Engineer: The target is bacterial large ribosomal subunit protein uL13, with this sequence: MNSKLVQPSYTAKKEDIKREWFLIDAKDYTLGRLASRIAKILQGKHKPTYTPYIDSGDFVVVVNAEKIKLSKDKKENKIYRRYSGYPGGLKEISFEQMQSKHPERIIQLAVKGMMPKTILAKHMMKKLKVYVGPDHPHQAQNPKEIKIENI

The starting design is a 77-residue minibinder: SVYDEIVEVMDDLIEFFNRIVKNGGPSLKELESILESLVERLAQAARQQGMEMEEAVMLILVLEEDLKELIEQHHHQ

Where do they meet?

Analyst: The binder's third helix lies across a hydrophobic patch that includes target Leu31, Phe95, Met98, Ile106, Leu109 and Ala110. Around it, target Lys78, Lys101, Arg105 and Lys112 pair with acidic binder side chains, and the other two helices add peripheral contacts. Every structure and outcome here is predicted, not measured.

Engineer: The starting design is our template until something surpasses it. What do p.Met53Leu, p.Val57Ile and p.Leu61Phe do?

Analyst: All sit on helix 3. Met53 touches target Leu31 and Ala110, Val57 meets target Ile106, Leu109 and Ala110, and Leu61 nestles among target Met98, His102, Arg105, Ile106 and Leu109. The design is far inferior by the score, and no reliable binding arrangement emerges. All three remain hydrophobic, so shape probably matters here.

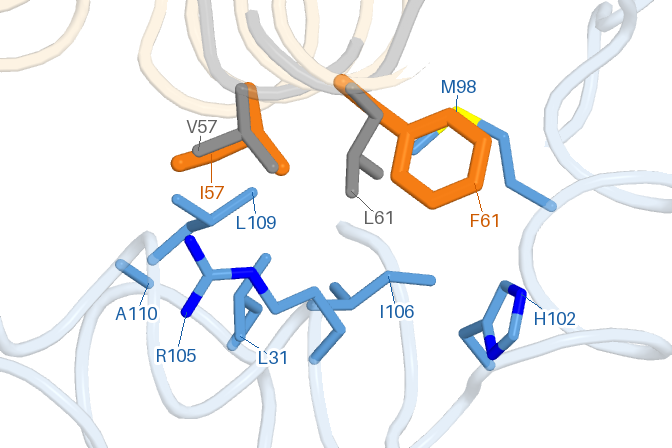
Mutations p.Leu61Phe and p.Val57Ile, with old side chains gray, new ones orange, and target residues including Met98, Ile106 and Leu109 blue. Only one of the repeated predictions is pictured each time, with dashes for its possible hydrogen bonds; the text goes by what most predictions agree on, which may be fewer bonds.

Engineer: What about p.Val57Trp, p.Met58Val and p.Glu69Gln?

Analyst: Val57 faces target Ile106 and Leu109, Met58 lies against target Tyr80, Ile93, Phe95 and Met98, and Glu69 has no steady partner. The combination is predicted to destabilize the complex greatly, leaving the binder's placement uncertain. Tryptophan may crowd the patch while valine falls short of methionine's reach.

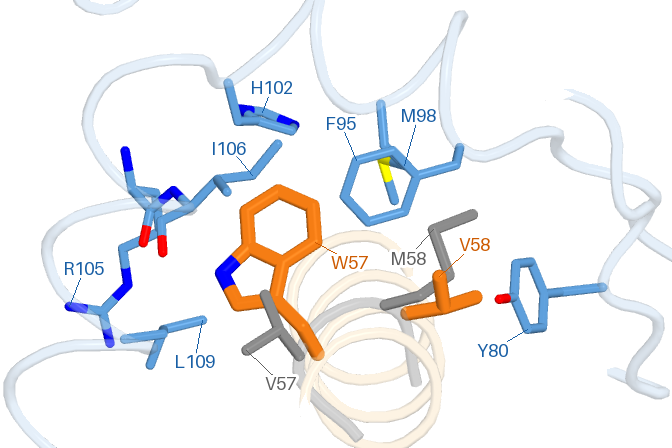
Mutations p.Val57Trp and p.Met58Val, laid onto the template's pose beside target Tyr80, Phe95 and Ile106.

Engineer: And p.Glu40Asp with p.Gln44Phe, on helix 2?

Analyst: Glu40 forms salt bridges with target Lys112 and Lys117, while Gln44 makes no lasting contact. The pair is computed to be favorable and enters the template. Asp40 keeps only the Lys112 bridge, Phe44 grazes target Lys117, and binder Val62 loses target Met98. These contacts don't explain the gain.

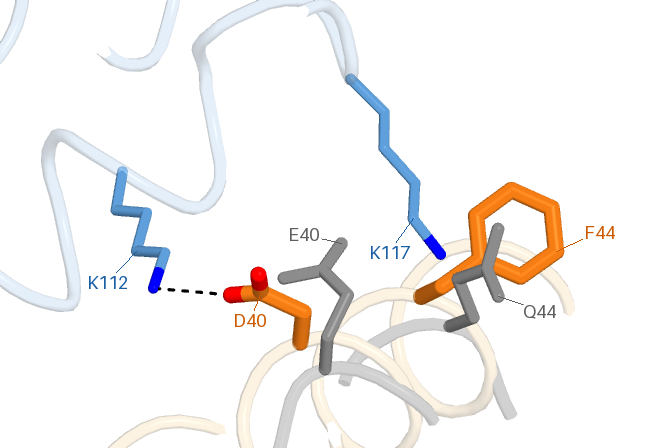
Mutations p.Glu40Asp and p.Gln44Phe with target Lys112 and Lys117.

Engineer: How do p.Asp11His, p.Glu36Asp and p.Leu61Phe fare?

Analyst: In this template, Asp11 on helix 1 pairs with target Arg81, Glu36 on helix 2 brushes target Lys112, and Leu61 occupies the patch. The design is predicted to weaken binding sharply. His11 rests on target Tyr83, Asp36 bridges to target Lys112, and Phe61 keeps leucine's neighbors. Binder Glu65, however, loses its packing against target Met98 and hydrogen bond to His102. The larger ring may disturb that corner, though its effect isn't isolated.

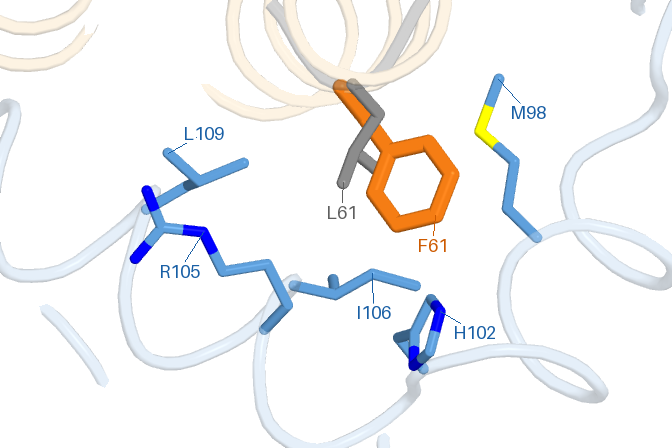
Mutation p.Leu61Phe among target Met98, His102, Arg105, Ile106 and Leu109.

Engineer: What follows from p.Tyr3Leu and p.Glu65Ile?

Analyst: Tyr3, on helix 1, touches target Ile79 and hydrogen-bonds to the Tyr80 backbone. Glu65, on helix 3, contacts target Met98, pairs with Lys101 and hydrogen-bonds to His102. This design is inferior by the score. The binder shifts, Leu3 has no steady partner, and Ile65 retains only packing against target His102. New packing elsewhere apparently fails to compensate.

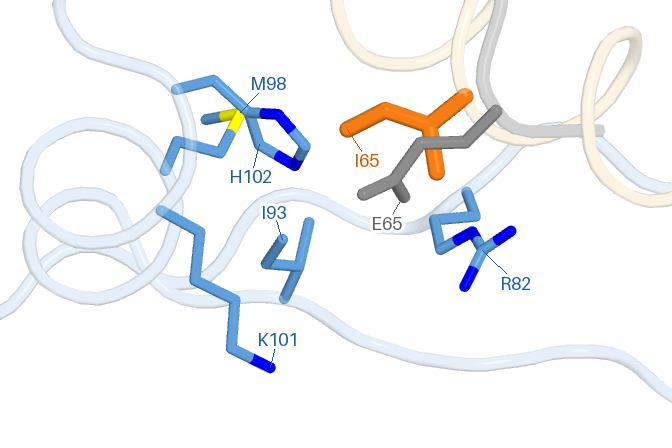
Mutation p.Glu65Ile near target Met98, Lys101 and His102.

Engineer: And p.Glu36Gln, p.Glu54Asp and p.Glu65Trp?

Analyst: Glu36 skims target Lys112, and Glu65 engages target Met98, Lys101 and His102. Glu54, early in helix 3, touches target Leu70 and hydrogen-bonds to both backbone and side chain of target Ser71. The set is computed to be highly unfavorable. Gln36 changes little and Trp65 packs broadly without a salt bridge, while Asp54 loses both hydrogen bonds, plausibly because it is one carbon shorter.

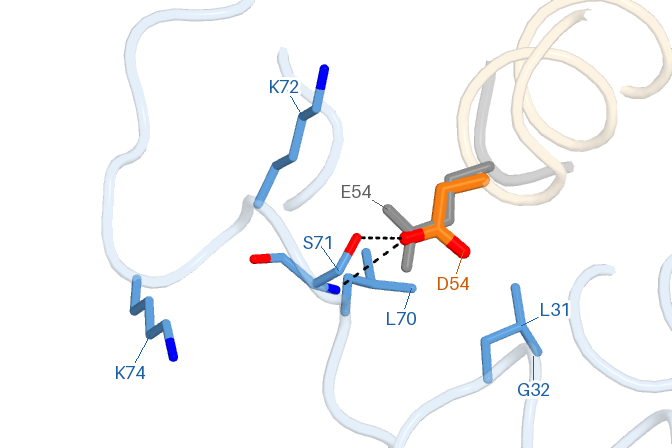
Mutation p.Glu54Asp beside target Leu70 and Ser71.

Engineer: What happens with p.Met53Glu and p.Val57Phe?

Analyst: Met53 lies against target Leu31, Ala110 and Met114, and Val57 against target Ile106, Leu109 and Ala110. Together the mutations are predicted to destabilize the complex severely, with no dependable pose. Burying a charge and forcing a ring into valine's space are both plausible costs.

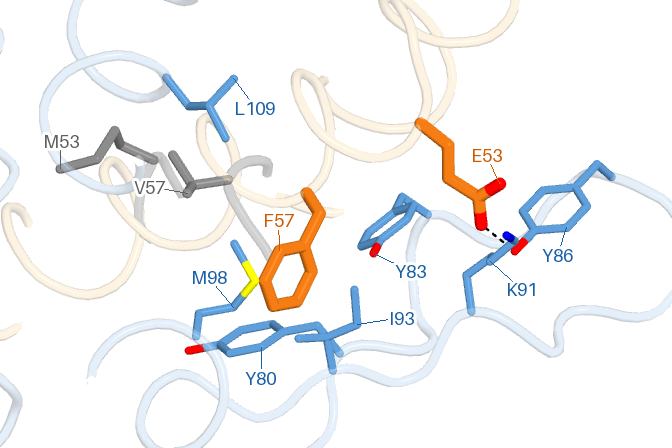
Mutations p.Val57Phe and p.Met53Glu, with target residues including Tyr80, Met98 and Leu109.

Engineer: How about p.Glu54Asp with p.Leu70Lys?

Analyst: Glu54 holds target Ser71, while the binder's Leu70, late in helix 3, just reaches target Tyr86. By the score, the result is far inferior. Lys70 lies against that tyrosine, and Asp54 turns to target Lys74, Lys78 and Tyr80. Aspartate again gives up target Ser71, suggesting that new salt bridges may not replace those hydrogen bonds.

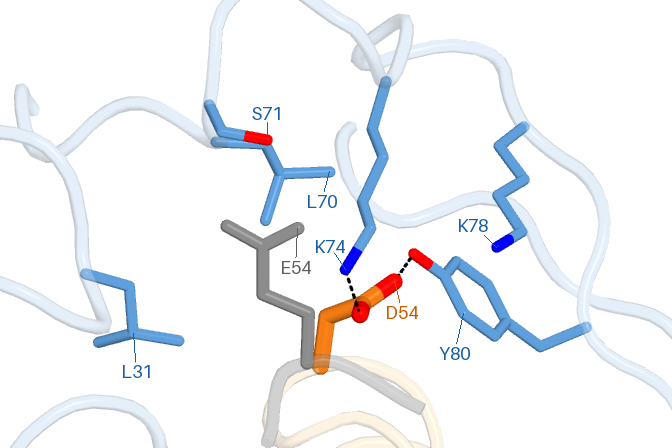
Mutation p.Glu54Asp with target Ser71, Lys74, Lys78 and Tyr80.

Engineer: What do p.Tyr3Ala, p.Asp11Ser and p.Glu64Gln do?

Analyst: Tyr3 contacts target Ile79 and Tyr80, Asp11 pairs with target Arg81, and Glu64 on helix 3 pairs with target Arg105. These mutations are predicted to weaken binding greatly, and the binder cannot be placed with confidence. Removing a ring and two salt bridges together may cost too much.

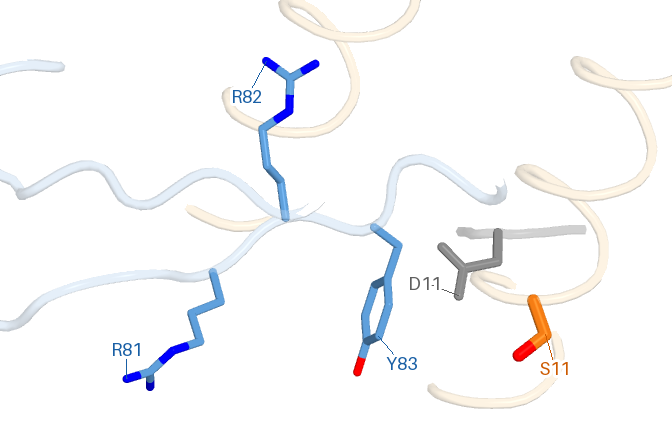
Mutation p.Asp11Ser with target Arg81, Arg82 and Tyr83.

Engineer: And p.Ala56Ser, p.Glu65Val and p.Asp66Ala, all on helix 3?

Analyst: Ala56 has no steady partner, Glu65 engages target Met98, Lys101 and His102, and Asp66 pairs with target Arg81. The design is predicted to strengthen binding and becomes the template. Val65 packs against target Met98 and His102, while Ser56 and Ala66 make no lasting contact. The pose shifts, bringing binder Tyr3 onto target Lys78, and binder Val7 and Met10 onto target Tyr80, although binder Met53 and Met58 each lose some packing. Helix 1's new seating may outweigh the lost salt bridges, but no single mutation can take credit.

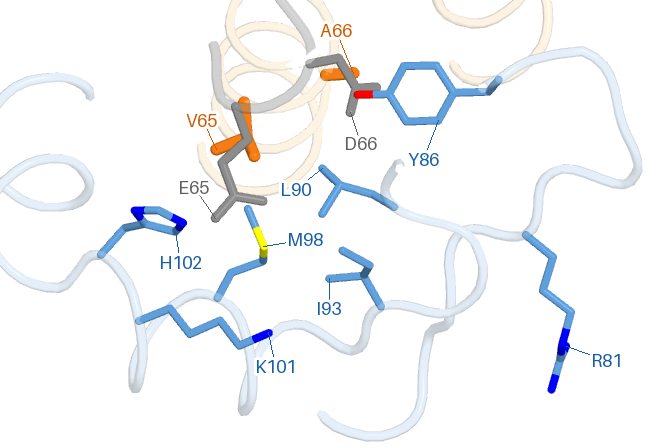
Mutations p.Glu65Val and p.Asp66Ala with target Arg81, Met98, Lys101 and His102.

Engineer: What comes of p.Met58Leu, p.Val62Thr and p.Leu70Ala?

Analyst: Along helix 3, Met58 now touches target Phe95, Val62 target Tyr80 and Met98, and Leu70 target Tyr86. The trio is computed to be strongly unfavorable. The binder moves, Leu58 and Thr62 both meet target Ile79, and Ala70 loses contact. Helix 1 loses its packing on target Lys78 and Tyr80, so the replaced side chains may help position it.

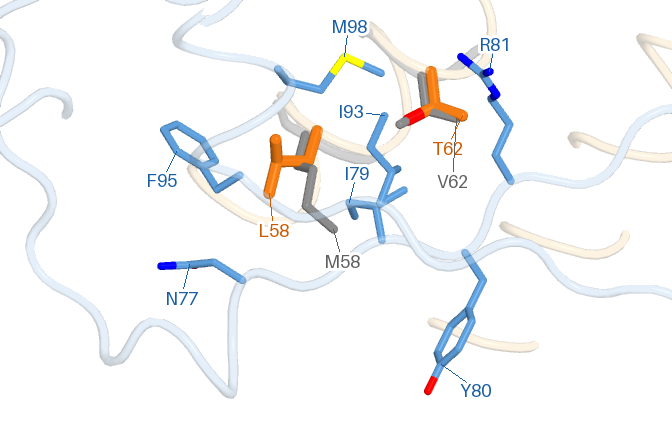
Mutations p.Met58Leu and p.Val62Thr near target Ile79, Tyr80, Phe95 and Met98.

Engineer: What about p.Glu15Asp and p.Leu59Phe?

Analyst: Neither Glu15 on helix 1 nor Leu59 on helix 3 consistently touches the target. The design is inferior by the score. Yet Asp15 reaches target Tyr86 and Phe59 meets target Tyr80, so the contacts offer no clear explanation.

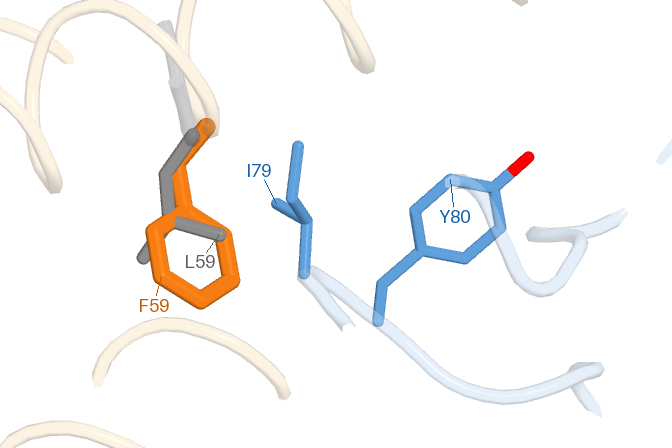
Mutation p.Leu59Phe beside target Ile79 and Tyr80.

Engineer: And p.Glu52Gln, p.Glu64Ile and p.Glu69Asp?

Analyst: Glu52, in the loop before helix 3, pairs with target Lys75, Glu64 pairs with target Arg105, and Glu69 grazes target Tyr86. The set is predicted to destabilize the complex markedly, and no trustworthy pose results. Losing two charges that complement the basic rim is a likely cause.

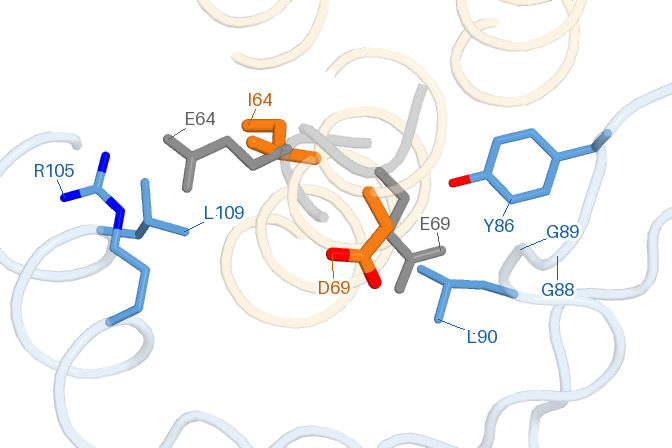
Mutations p.Glu69Asp and p.Glu64Ile, laid onto the template's pose near target Tyr86 and Arg105.

Engineer: How do p.Val7Met and p.Leu13Arg fare on helix 1?

Analyst: Val7 rests on target Tyr80, while Leu13 has no regular target contact. The pair is computed to be unfavorable. Met7 only brushes target Tyr83, Arg13 finds no partner, and binder Met10 and Asp11 lose target Tyr80. Either the longer methionine or the new charge could unseat the helix.

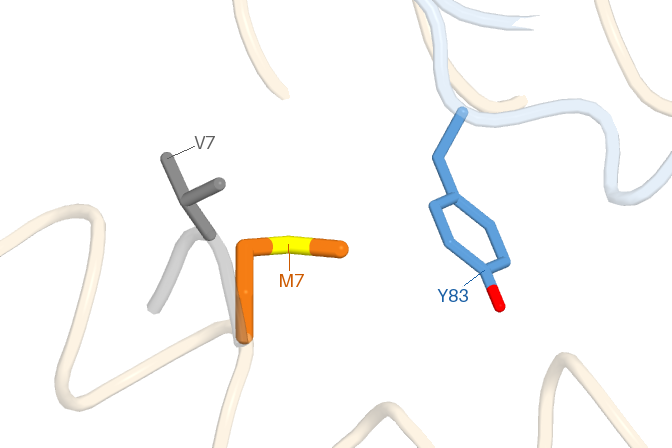
Mutation p.Val7Met near target Tyr83, with the old binder laid onto the new pose.

Engineer: What do p.Glu64Gln and p.Leu70Ala do?

Analyst: Glu64 bridges to target Arg105, and binder Leu70 leans on target Tyr86. Binding is predicted to weaken substantially. Gln64 still hydrogen-bonds to the arginine, Ala70 loses the tyrosine, and helix 1's contacts rearrange. A neutral hydrogen bond may be a poor substitute for the salt bridge, though the lost packing could also be responsible.

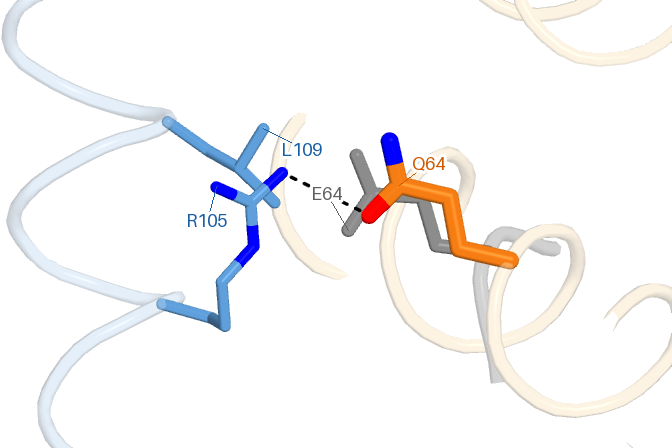
Mutation p.Glu64Gln with target Arg105 and Leu109.

Engineer: And p.Tyr3His with p.Glu64Leu?

Analyst: Tyr3 lies against target Lys78, and Glu64 pairs with target Arg105. This design is far inferior by the score, with no reliable placement. Every design that removes the charge at binder position 64 fares much worse, suggesting it matters, although other mutations always come along.

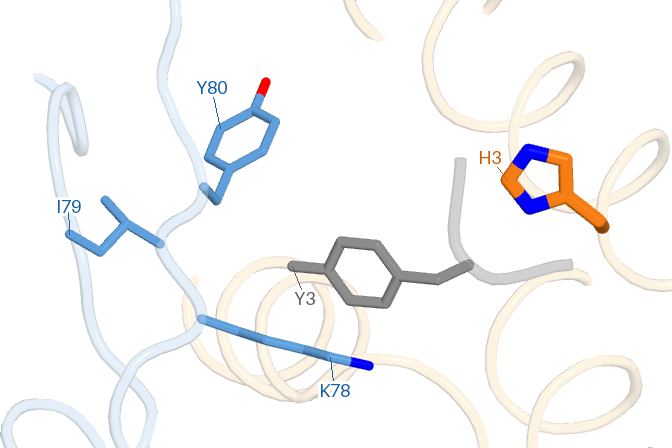
Mutation p.Tyr3His, laid onto the template's pose beside target Lys78, Ile79 and Tyr80.

Engineer: Which design is best overall?

Analyst: The one carrying p.Glu40Asp, p.Gln44Phe, p.Ala56Ser, p.Glu65Val and p.Asp66Ala. It is far superior to the start by the score, and its interface is confidently predicted: SVYDEIVEVMDDLIEFFNRIVKNGGPSLKELESILESLVDRLAFAARQQGMEMEESVMLILVLEVALKELIEQHHHQ

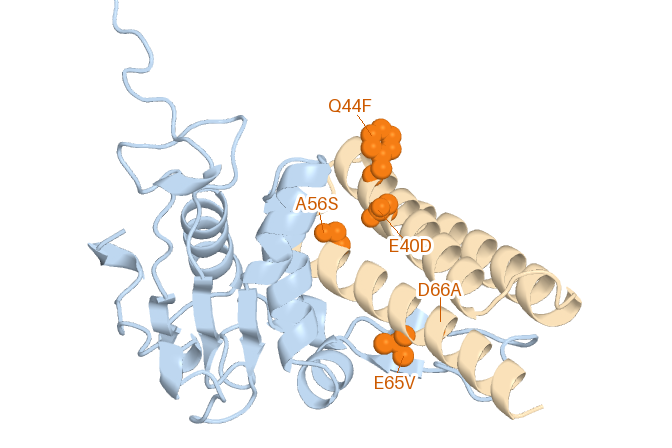
The whole final complex, with the target pale blue, the binder pale orange, and side chains that differ from the start as orange spheres.

Engineer: So what does this target want from a binder?

Analyst: The predictions favor a closely fitted hydrophobic face on helix 3: Met53, Val57, Met58, Leu61 and Val62, extended by Val65 and by Leu70 against target Tyr86. They favor glutamate at 54, long enough to hydrogen-bond to target Ser71, and acidic side chains at 40, 52, 55 and 64 facing target Lys112, Lys75, Lys78 and Arg105, respectively. On helix 1, they favor Tyr3 against target Lys78, with Val7, Met10 and Asp11 around target Tyr80.

They disfavor designs with larger side chains at binder positions 57 or 61, a charge at 53, aspartate at 54, a neutral residue at 64, or alanine or lysine at 70. Because the mutations come in groups, each preference is an inference. Not every salt bridge appears necessary, since the best design gives up those at 65 and 66, and added contacts alone do not ensure stronger predicted binding.